# Interface mutations in a minibinder against a bacterial endonuclease

The starting design is a 66-residue minibinder that lays two helices against an endonuclease from the Terrabacteria group.

Target sequence: MKHYVKSNIANARGMRSHMTPWELKLWNGFLRRQSVRFRRQAPLLGFIADFYCAKAKLIIEIDGGGHFDAVQHRYDENRTRVFEQAGIEVLRFTNLDVDTNFDGVCERIESRLLERMEQVWDKR

Starting binder sequence: QNPEEGYLDEEELPPESQALWAGLDALSHYIGKNLLPKMSLEEQAEALKKANALSEAVLDAFEAAQ

A model of the two together, with the target as the first chain:
């Protein structure tokens, strides 16, 4: 019997954003191939991260451009405070970074992963 | 292809495990929408740490069973 709840889950999650072309580029070109698990569009108790590596407590977000939406800005500030209190780092890039310096984006992510994995590993 | 959502990576989970993961995701959404707004910053962060640990334990179990 194969009565998956997959269709019900898709409907329950129908309000989440779709991945942008820049997010897809980073996912397919780098993040899904890492030796540690990244999750895309990761739900974190009502907050949604573009990409999340739980082992490193690292969120990666790709910003579509500098905008002055005050409501979105206040939401992002609260979100950042909760993540920081929980020990989760947010690493942000622009669409332009992904378009014009993809290798640099990947290098910075890898550097932060390695450093954060060493910090977790070094806890005694 | 997902008709309304592109969020679940079904290649990472066995089919029968996807239902459990989807239930945990729905619970996470409920807590975040209805309960977290009633909590202090410190309480929200602690809830997030616990939910994250649970999600990781479940994913680790799925990987070990592969």
């Amino acid at each position: 019997m194969k009565h998956y709840v997959k269709s019900n889950i898709a409907n329950a999650r129908g309000m989440r954003s779709h991945m942008t072309p820049w997010e897809l580029k980073l996912w397919n070109g780098f993040l899904r191939r890492q030796s540690v698990r990244f999750r895309r569009q990761a739900p974190l108790l009502g907050f949604i991260a573009d990409f999340y590596c739980a082992k490193a407590k690292l969120i990666i977000e790709i910003d579509g451009g500098g905008h002055f939406d005050a409501v979105q800005h206040r939401y992002d500030e609260n979100r950042t405070r909760v993540f920081e209190q929980a020990g989760i780092e947010v690493l942000r890039f622009t669409n332009l970074d992904v378009d014009t310096n993809f290798d640099g984006v990947c290098e910075r992510i890898e550097s932060r992963l390695l450093e954060r994995m060493e910090q977790v590993w070094d806890k005694r | 292809q997902n008709p309304e959502e592109g969020y679940l990576d079904e290649e990472e989970l066995p089919p029968e495990s996807q239902a459990l993961w989807a239930g945990l995701d729905a619970l996470s959404h409920y807590i975040g929408k209805n309960l977290l707004p009633k909590m202090s910053l410190e309480e929200q962060a602690e809830a997030l740490k616990k939910a994250n640990a649970l999600s990781e334990a479940v994913l680790d179990a799925f990987e070990a069973a592969q």

Binder I31, L36, L48 and A51 surround target L45, while binder L41, Q44 and A45 lean on the target helix bearing R81, V82, Q85 and A86. Salt bridges flank this patch: binder D25 pairs with target R13 and R16, and binder E56, D60 and E63 with target R37. All structures and binding effects described here are computed, not measured.

Each variant is built on, and compared with, the best design so far, called the template. Mutated positions always belong to the binder.

## 1. Positions 41 and 51

This variant changes L to A at position 41 and A to E at position 51. L41 rests on target R81 and V82, and A51 on target L45. The predicted effect is strongly negative, and the binder can no longer be placed reliably. Lost nonpolar surface and a charge beside a leucine are both plausible causes, but cannot be separated.

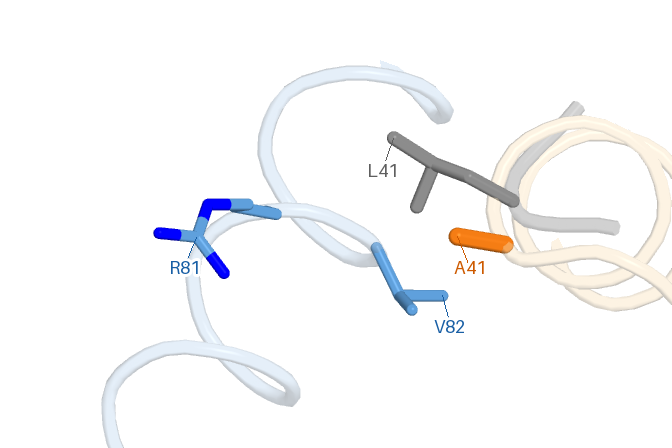
L to A at position 41, overlaid on the template's pose, with the old side chain gray, the new one orange and target R81 and V82 blue. Dashes in these pictures mark polar contacts in a single prediction; some don't hold up in repeat predictions, and the text doesn't count them.

## 2. Position 51

A to F at position 51 enlarges the small side chain beside target L45. The mutation is predicted to be highly beneficial and enters the template. F51 reaches both target P43 and L45, the binder shifts, and its S28 gains a backbone hydrogen bond with target G46. The ring probably fills nonpolar space that alanine leaves empty.

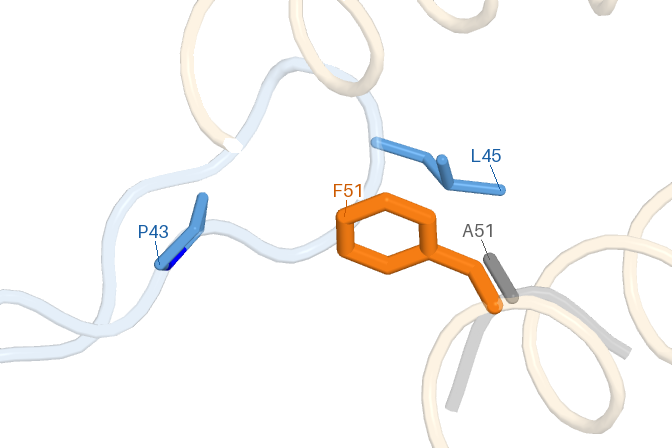
A to F at position 51, with target P43 and L45.

## 3. Position 47

A to I at position 47 alters a residue that only grazes target L45. The change is predicted to be neutral and is not kept. Isoleucine makes equally marginal contact, suggesting that this position lies at the edge of the patch.

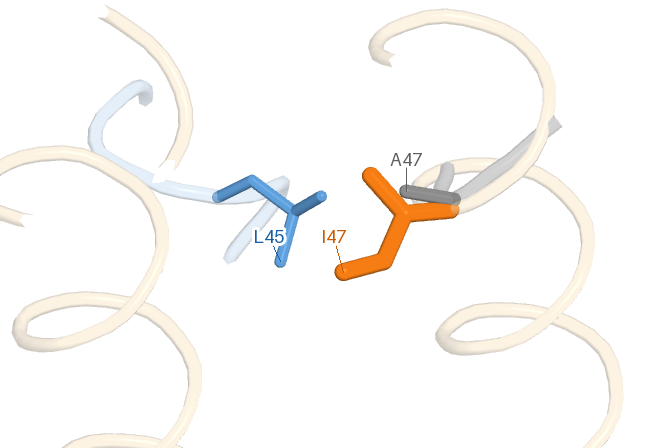
A to I at position 47, beside target L45.

## 4. Position 51

F to M at position 51 replaces the ring lying against target P43 and L45. The predicted effect is negative, so F51 stays. Methionine retains only the contact with target L45; a flexible chain apparently covers this surface less well than a broad ring.

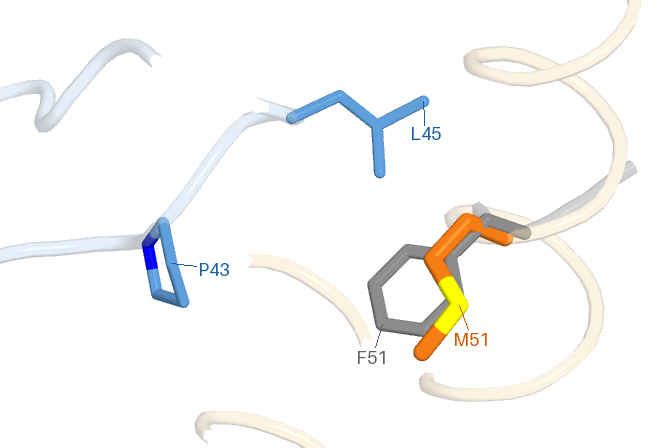
F to M at position 51, with target P43 and L45.

## 5. Positions 22 and 26

A to K at position 22 accompanies A to I at position 26, both in the first helix. Neither alanine consistently touches the target. The pair is predicted to be neutral, leaving the template unchanged. K22 merely brushes target R13 and I26 finds no stable partner, which may explain the indifference.

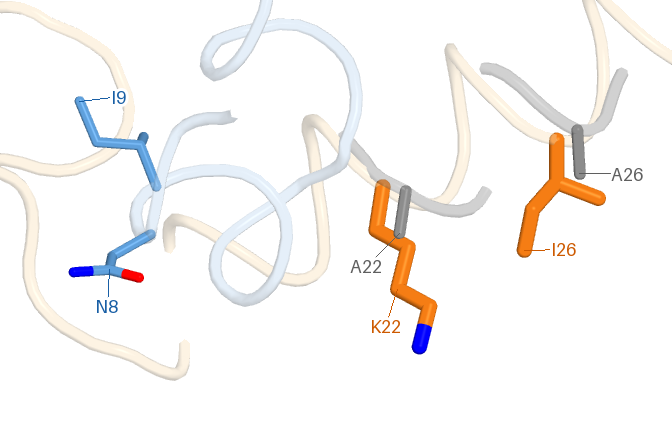
A to K at position 22 and A to I at position 26, with target N8 and I9.

## 6. Position 41

L to Q at position 41 puts an amide where leucine meets target R81, V82 and Q85. This is predicted to be deleterious, and leucine is retained. Q41 hydrogen-bonds to target Q85 but gives up the packing; the binder also moves, separating its D9 from target R40. The polar bond seems a poor exchange for nonpolar contact.

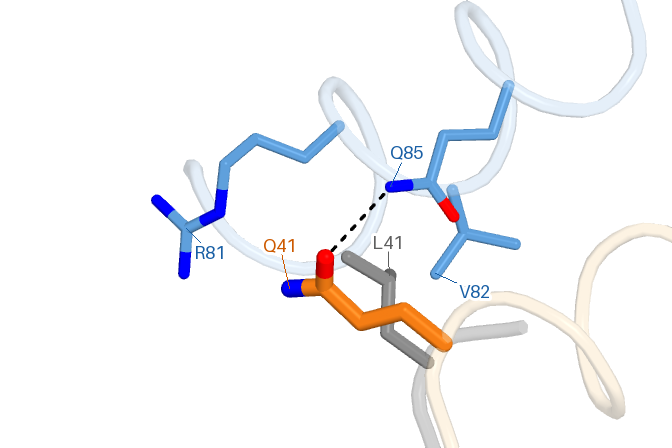
L to Q at position 41, with target R81, V82 and Q85.

## 7. Positions 41 and 44

L to N at position 41 is combined with Q to V at position 44. Both original residues touch target V82, and L41 also meets target R81 and Q85. A large negative effect is predicted, and neither mutation is kept. Both new residues contact target V82, but N41 trades the other two partners for a hydrogen bond to target N78. Losing leucine probably contributes, although valine's share is unknown.

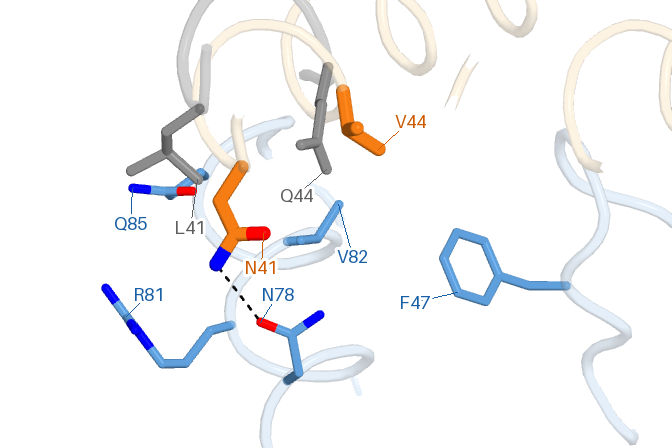
L to N at position 41 and Q to V at position 44, with target N78, R81, V82 and Q85.

## 8. Position 41

L to E at position 41 brings a charge to leucine's site on target R81, V82 and Q85. The predicted effect is negative, and the template stands. E41 forms a salt bridge with target R81, touches V82 and hydrogen-bonds to Q85, yet the pose shifts and binder D9 again loses target R40. Even complementary polar groups may not repay the cost of shedding water here.

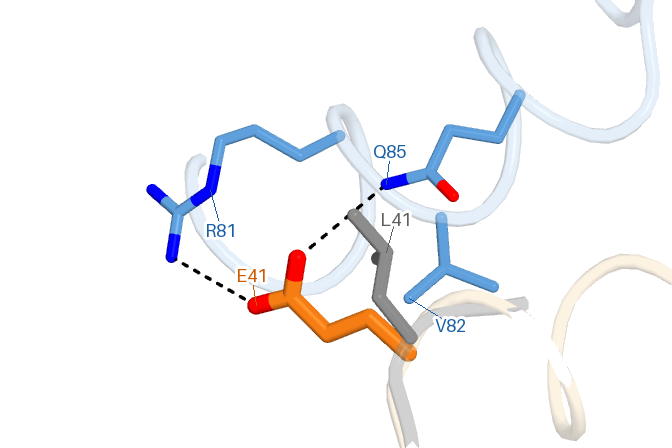
L to E at position 41, with target R81, V82 and Q85.

## 9. Position 36

L to M at position 36 varies a first-helix contact with target L45. Predicted to be beneficial, the mutation is carried forward. M36 keeps the same partner, while binder D9 gains a hydrogen bond to target W27 and binder D25 a salt bridge to target R39. Other contacts disappear. Methionine's flexibility may let the binder settle better, though its own contacts do not explain the gain.

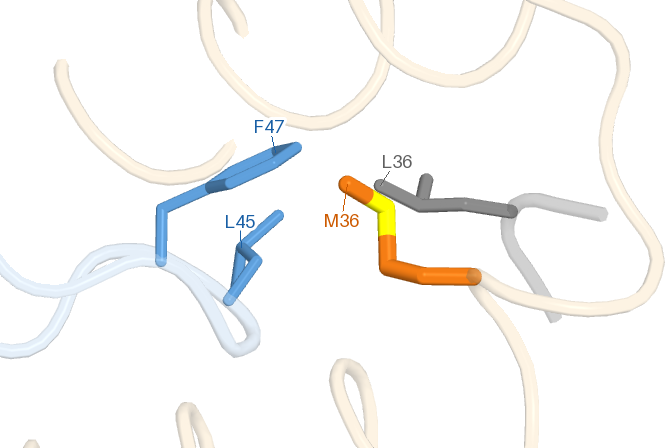
L to M at position 36, with target L45 and F47.

## 10. Position 25

D to E at position 25 lengthens an acid that pairs with target R39 and lies against target P43. The variant is predicted to be deleterious and is set aside. E25 still touches the proline but loses the salt bridge, suggesting that the shorter side chain positions the charge better.

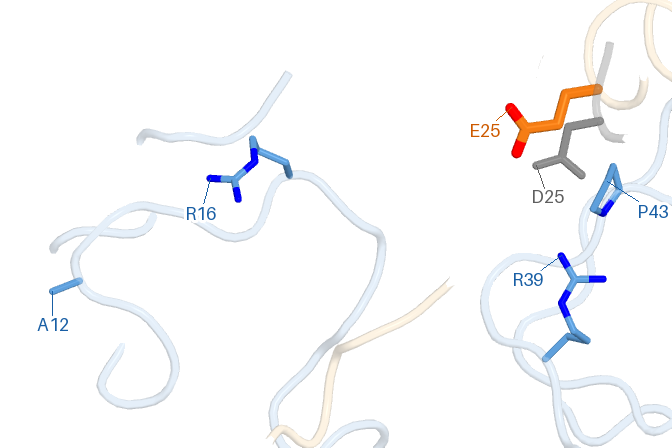
D to E at position 25, with target R16, R39 and P43.

## 11. Position 10

E to Y at position 10 replaces a loop residue that forms salt bridges with target R16 and R39. Here the predicted effect is negative, so E10 remains. Tyrosine makes no lasting target contact, probably because it lacks the charge that draws glutamate to these arginines.

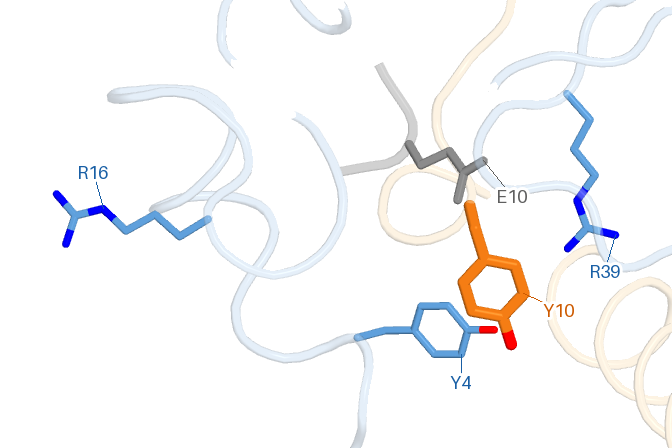
E to Y at position 10, with target Y4, R16 and R39.

## 12. Positions 42 and 45

E to Y at position 42 comes with A to S at position 45. E42 skims target Q85, while A45 sits against target Q85 and A86. Together they are predicted to be strongly deleterious, and both are dropped. Local contacts persist, but the binder shifts and its Y7 loses hydrogen bonds to target R32 and S35. That distant loss may matter; the contacts do not show which mutation is responsible.

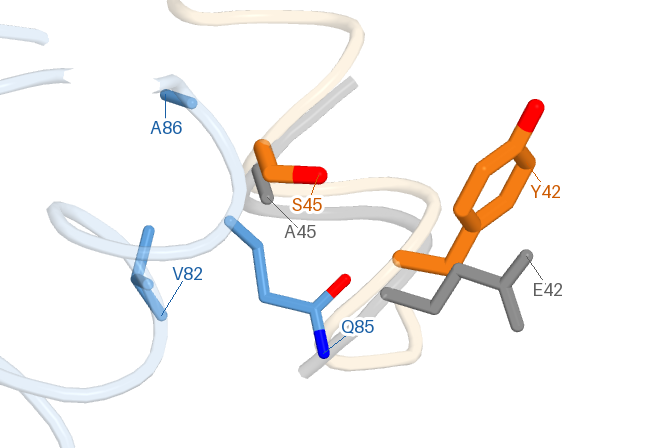
E to Y at position 42 and A to S at position 45, with target V82, Q85 and A86.

## 13. Position 28

S to Q at position 28 extends a residue that hydrogen-bonds to the backbone of target L45. The predicted effect is negative, and serine stays. Q28 preserves that bond and adds contact with target P43, but binder Y7 loses its bonds to target R32 and S35. The extra bulk may disturb how the loop sits.

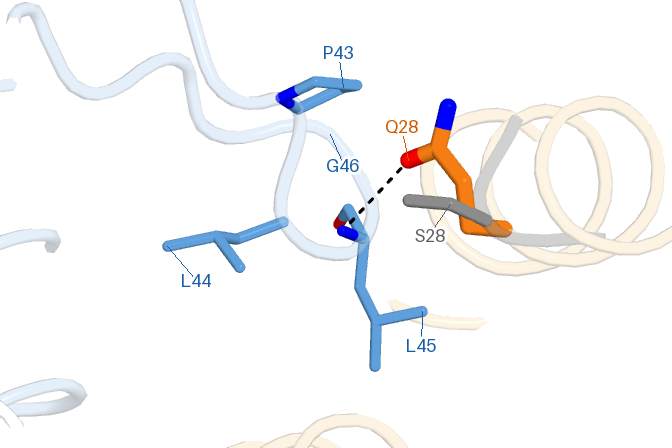
S to Q at position 28, with target P43, L44, L45 and G46.

## 14. Positions 21 and 59

This variant changes W to Y at position 21 and L to D at position 59. W21 lies against target R39, and L59 scarcely reaches target R37. The combination is predicted to be neutral and is not adopted. Y21 keeps tryptophan's partner, and D59 contacts target R37 more fully. Gains and losses elsewhere may cancel.

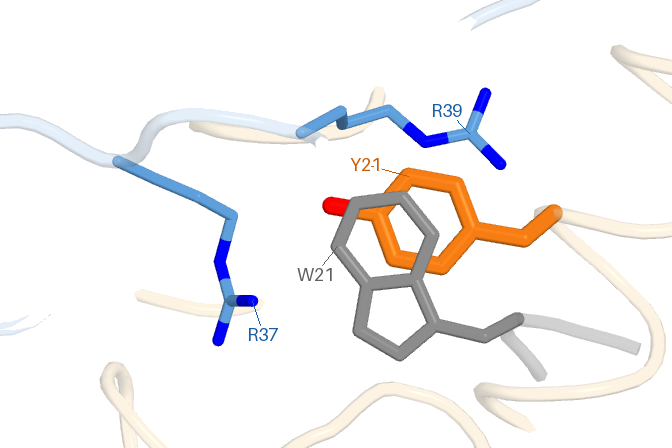
W to Y at position 21, with target R37 and R39.

## 15. Positions 59 and 62

L to D at position 59 is now paired with F to V at position 62. L59 has only glancing contact with target R37, and F62 has no regular target partner. The predicted effect is positive, and both mutations join the template. D59 forms a salt bridge with target R37, which V62 lightly touches, and binder F51 gains target L44. Charge pairing is a plausible reason, but D59 also appears in the preceding neutral variant, so neither mutation earns sole credit.

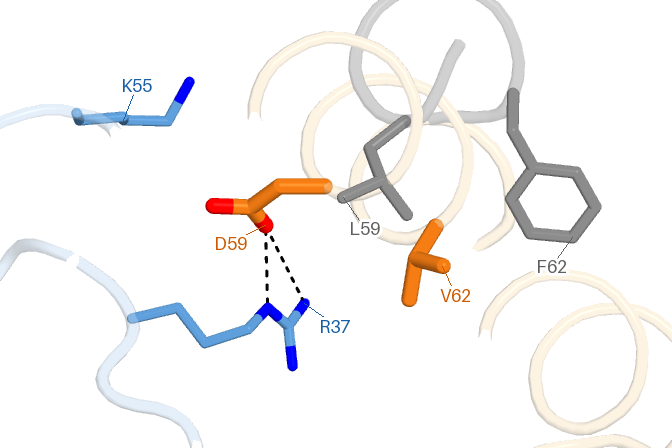
L to D at position 59 and F to V at position 62, with target R37 and K55.

## 16. Positions 9 and 21

D to E at position 9 accompanies W to Y at position 21. D9 forms salt bridges with target R32 and R40, and W21 rests on target R37 and R39. The variant is predicted to be neutral, so the template holds. E9 keeps both bridges and adds target W27, while Y21 hydrogen-bonds to target R37 and still touches R39. Binder Q1 and Y7 lose some hydrogen bonds, possibly offsetting the additions.

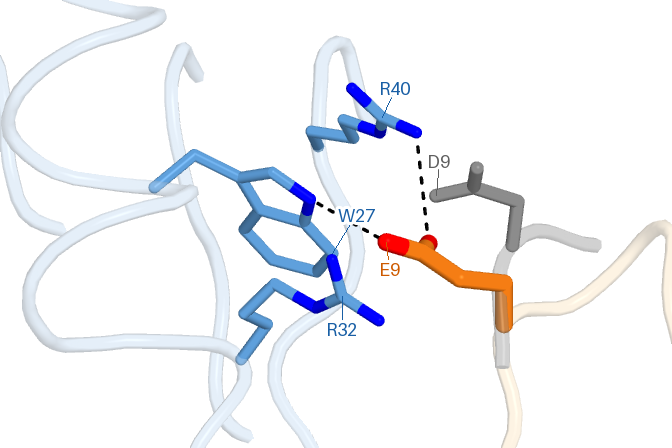
D to E at position 9, with target W27, R32 and R40.

## The resulting design and the target's preferences

Variant 15 is the best design overall, with a confidently modelled interface and a large positive predicted effect relative to the start. It carries L to M at position 36, A to F at position 51, L to D at position 59 and F to V at position 62.

Final binder sequence: QNPEEGYLDEEELPPESQALWAGLDALSHYIGKNLMPKMSLEEQAEALKKFNALSEAVDDAVEAAQ

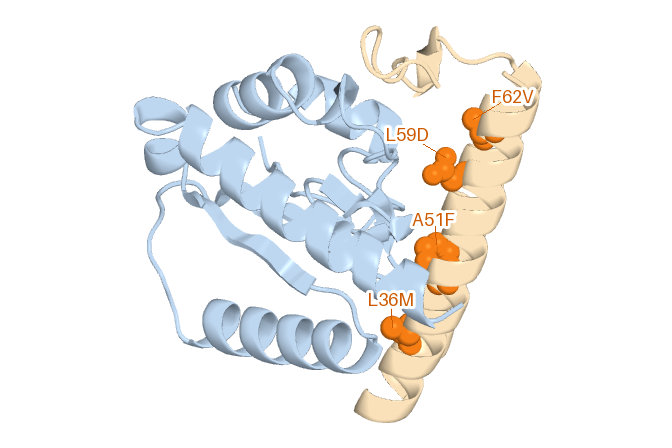
The final complex, with the target pale blue, the binder pale orange and side chains that differ from the start as orange spheres.

The predictions favor a nonpolar cluster around target L44 and L45, built from binder I31, M36, L48 and F51. Phenylalanine is preferred to methionine or alanine at position 51, and methionine to leucine at position 36. Against the neighboring target helix, leucine is favored at binder position 41, even over residues that add hydrogen bonds or a salt bridge.

Around this core, the predictions favor acids facing the target's basic residues: binder D9 toward target R32 and R40, binder E10 and D25 toward target R39, and binder D59 and E63 toward target R37, with D59 supported only alongside V62. An aromatic residue at binder position 21 covers target R39, and binder Y7 ties the loop to the target backbone.

The predictions argue against polar residues at position 41, longer side chains in place of D25 or S28, an aromatic in place of E10, and the combination of Y42 with S45. They favor designs that fill the nonpolar patch while keeping the surrounding salt bridges and loop hydrogen bonds in place.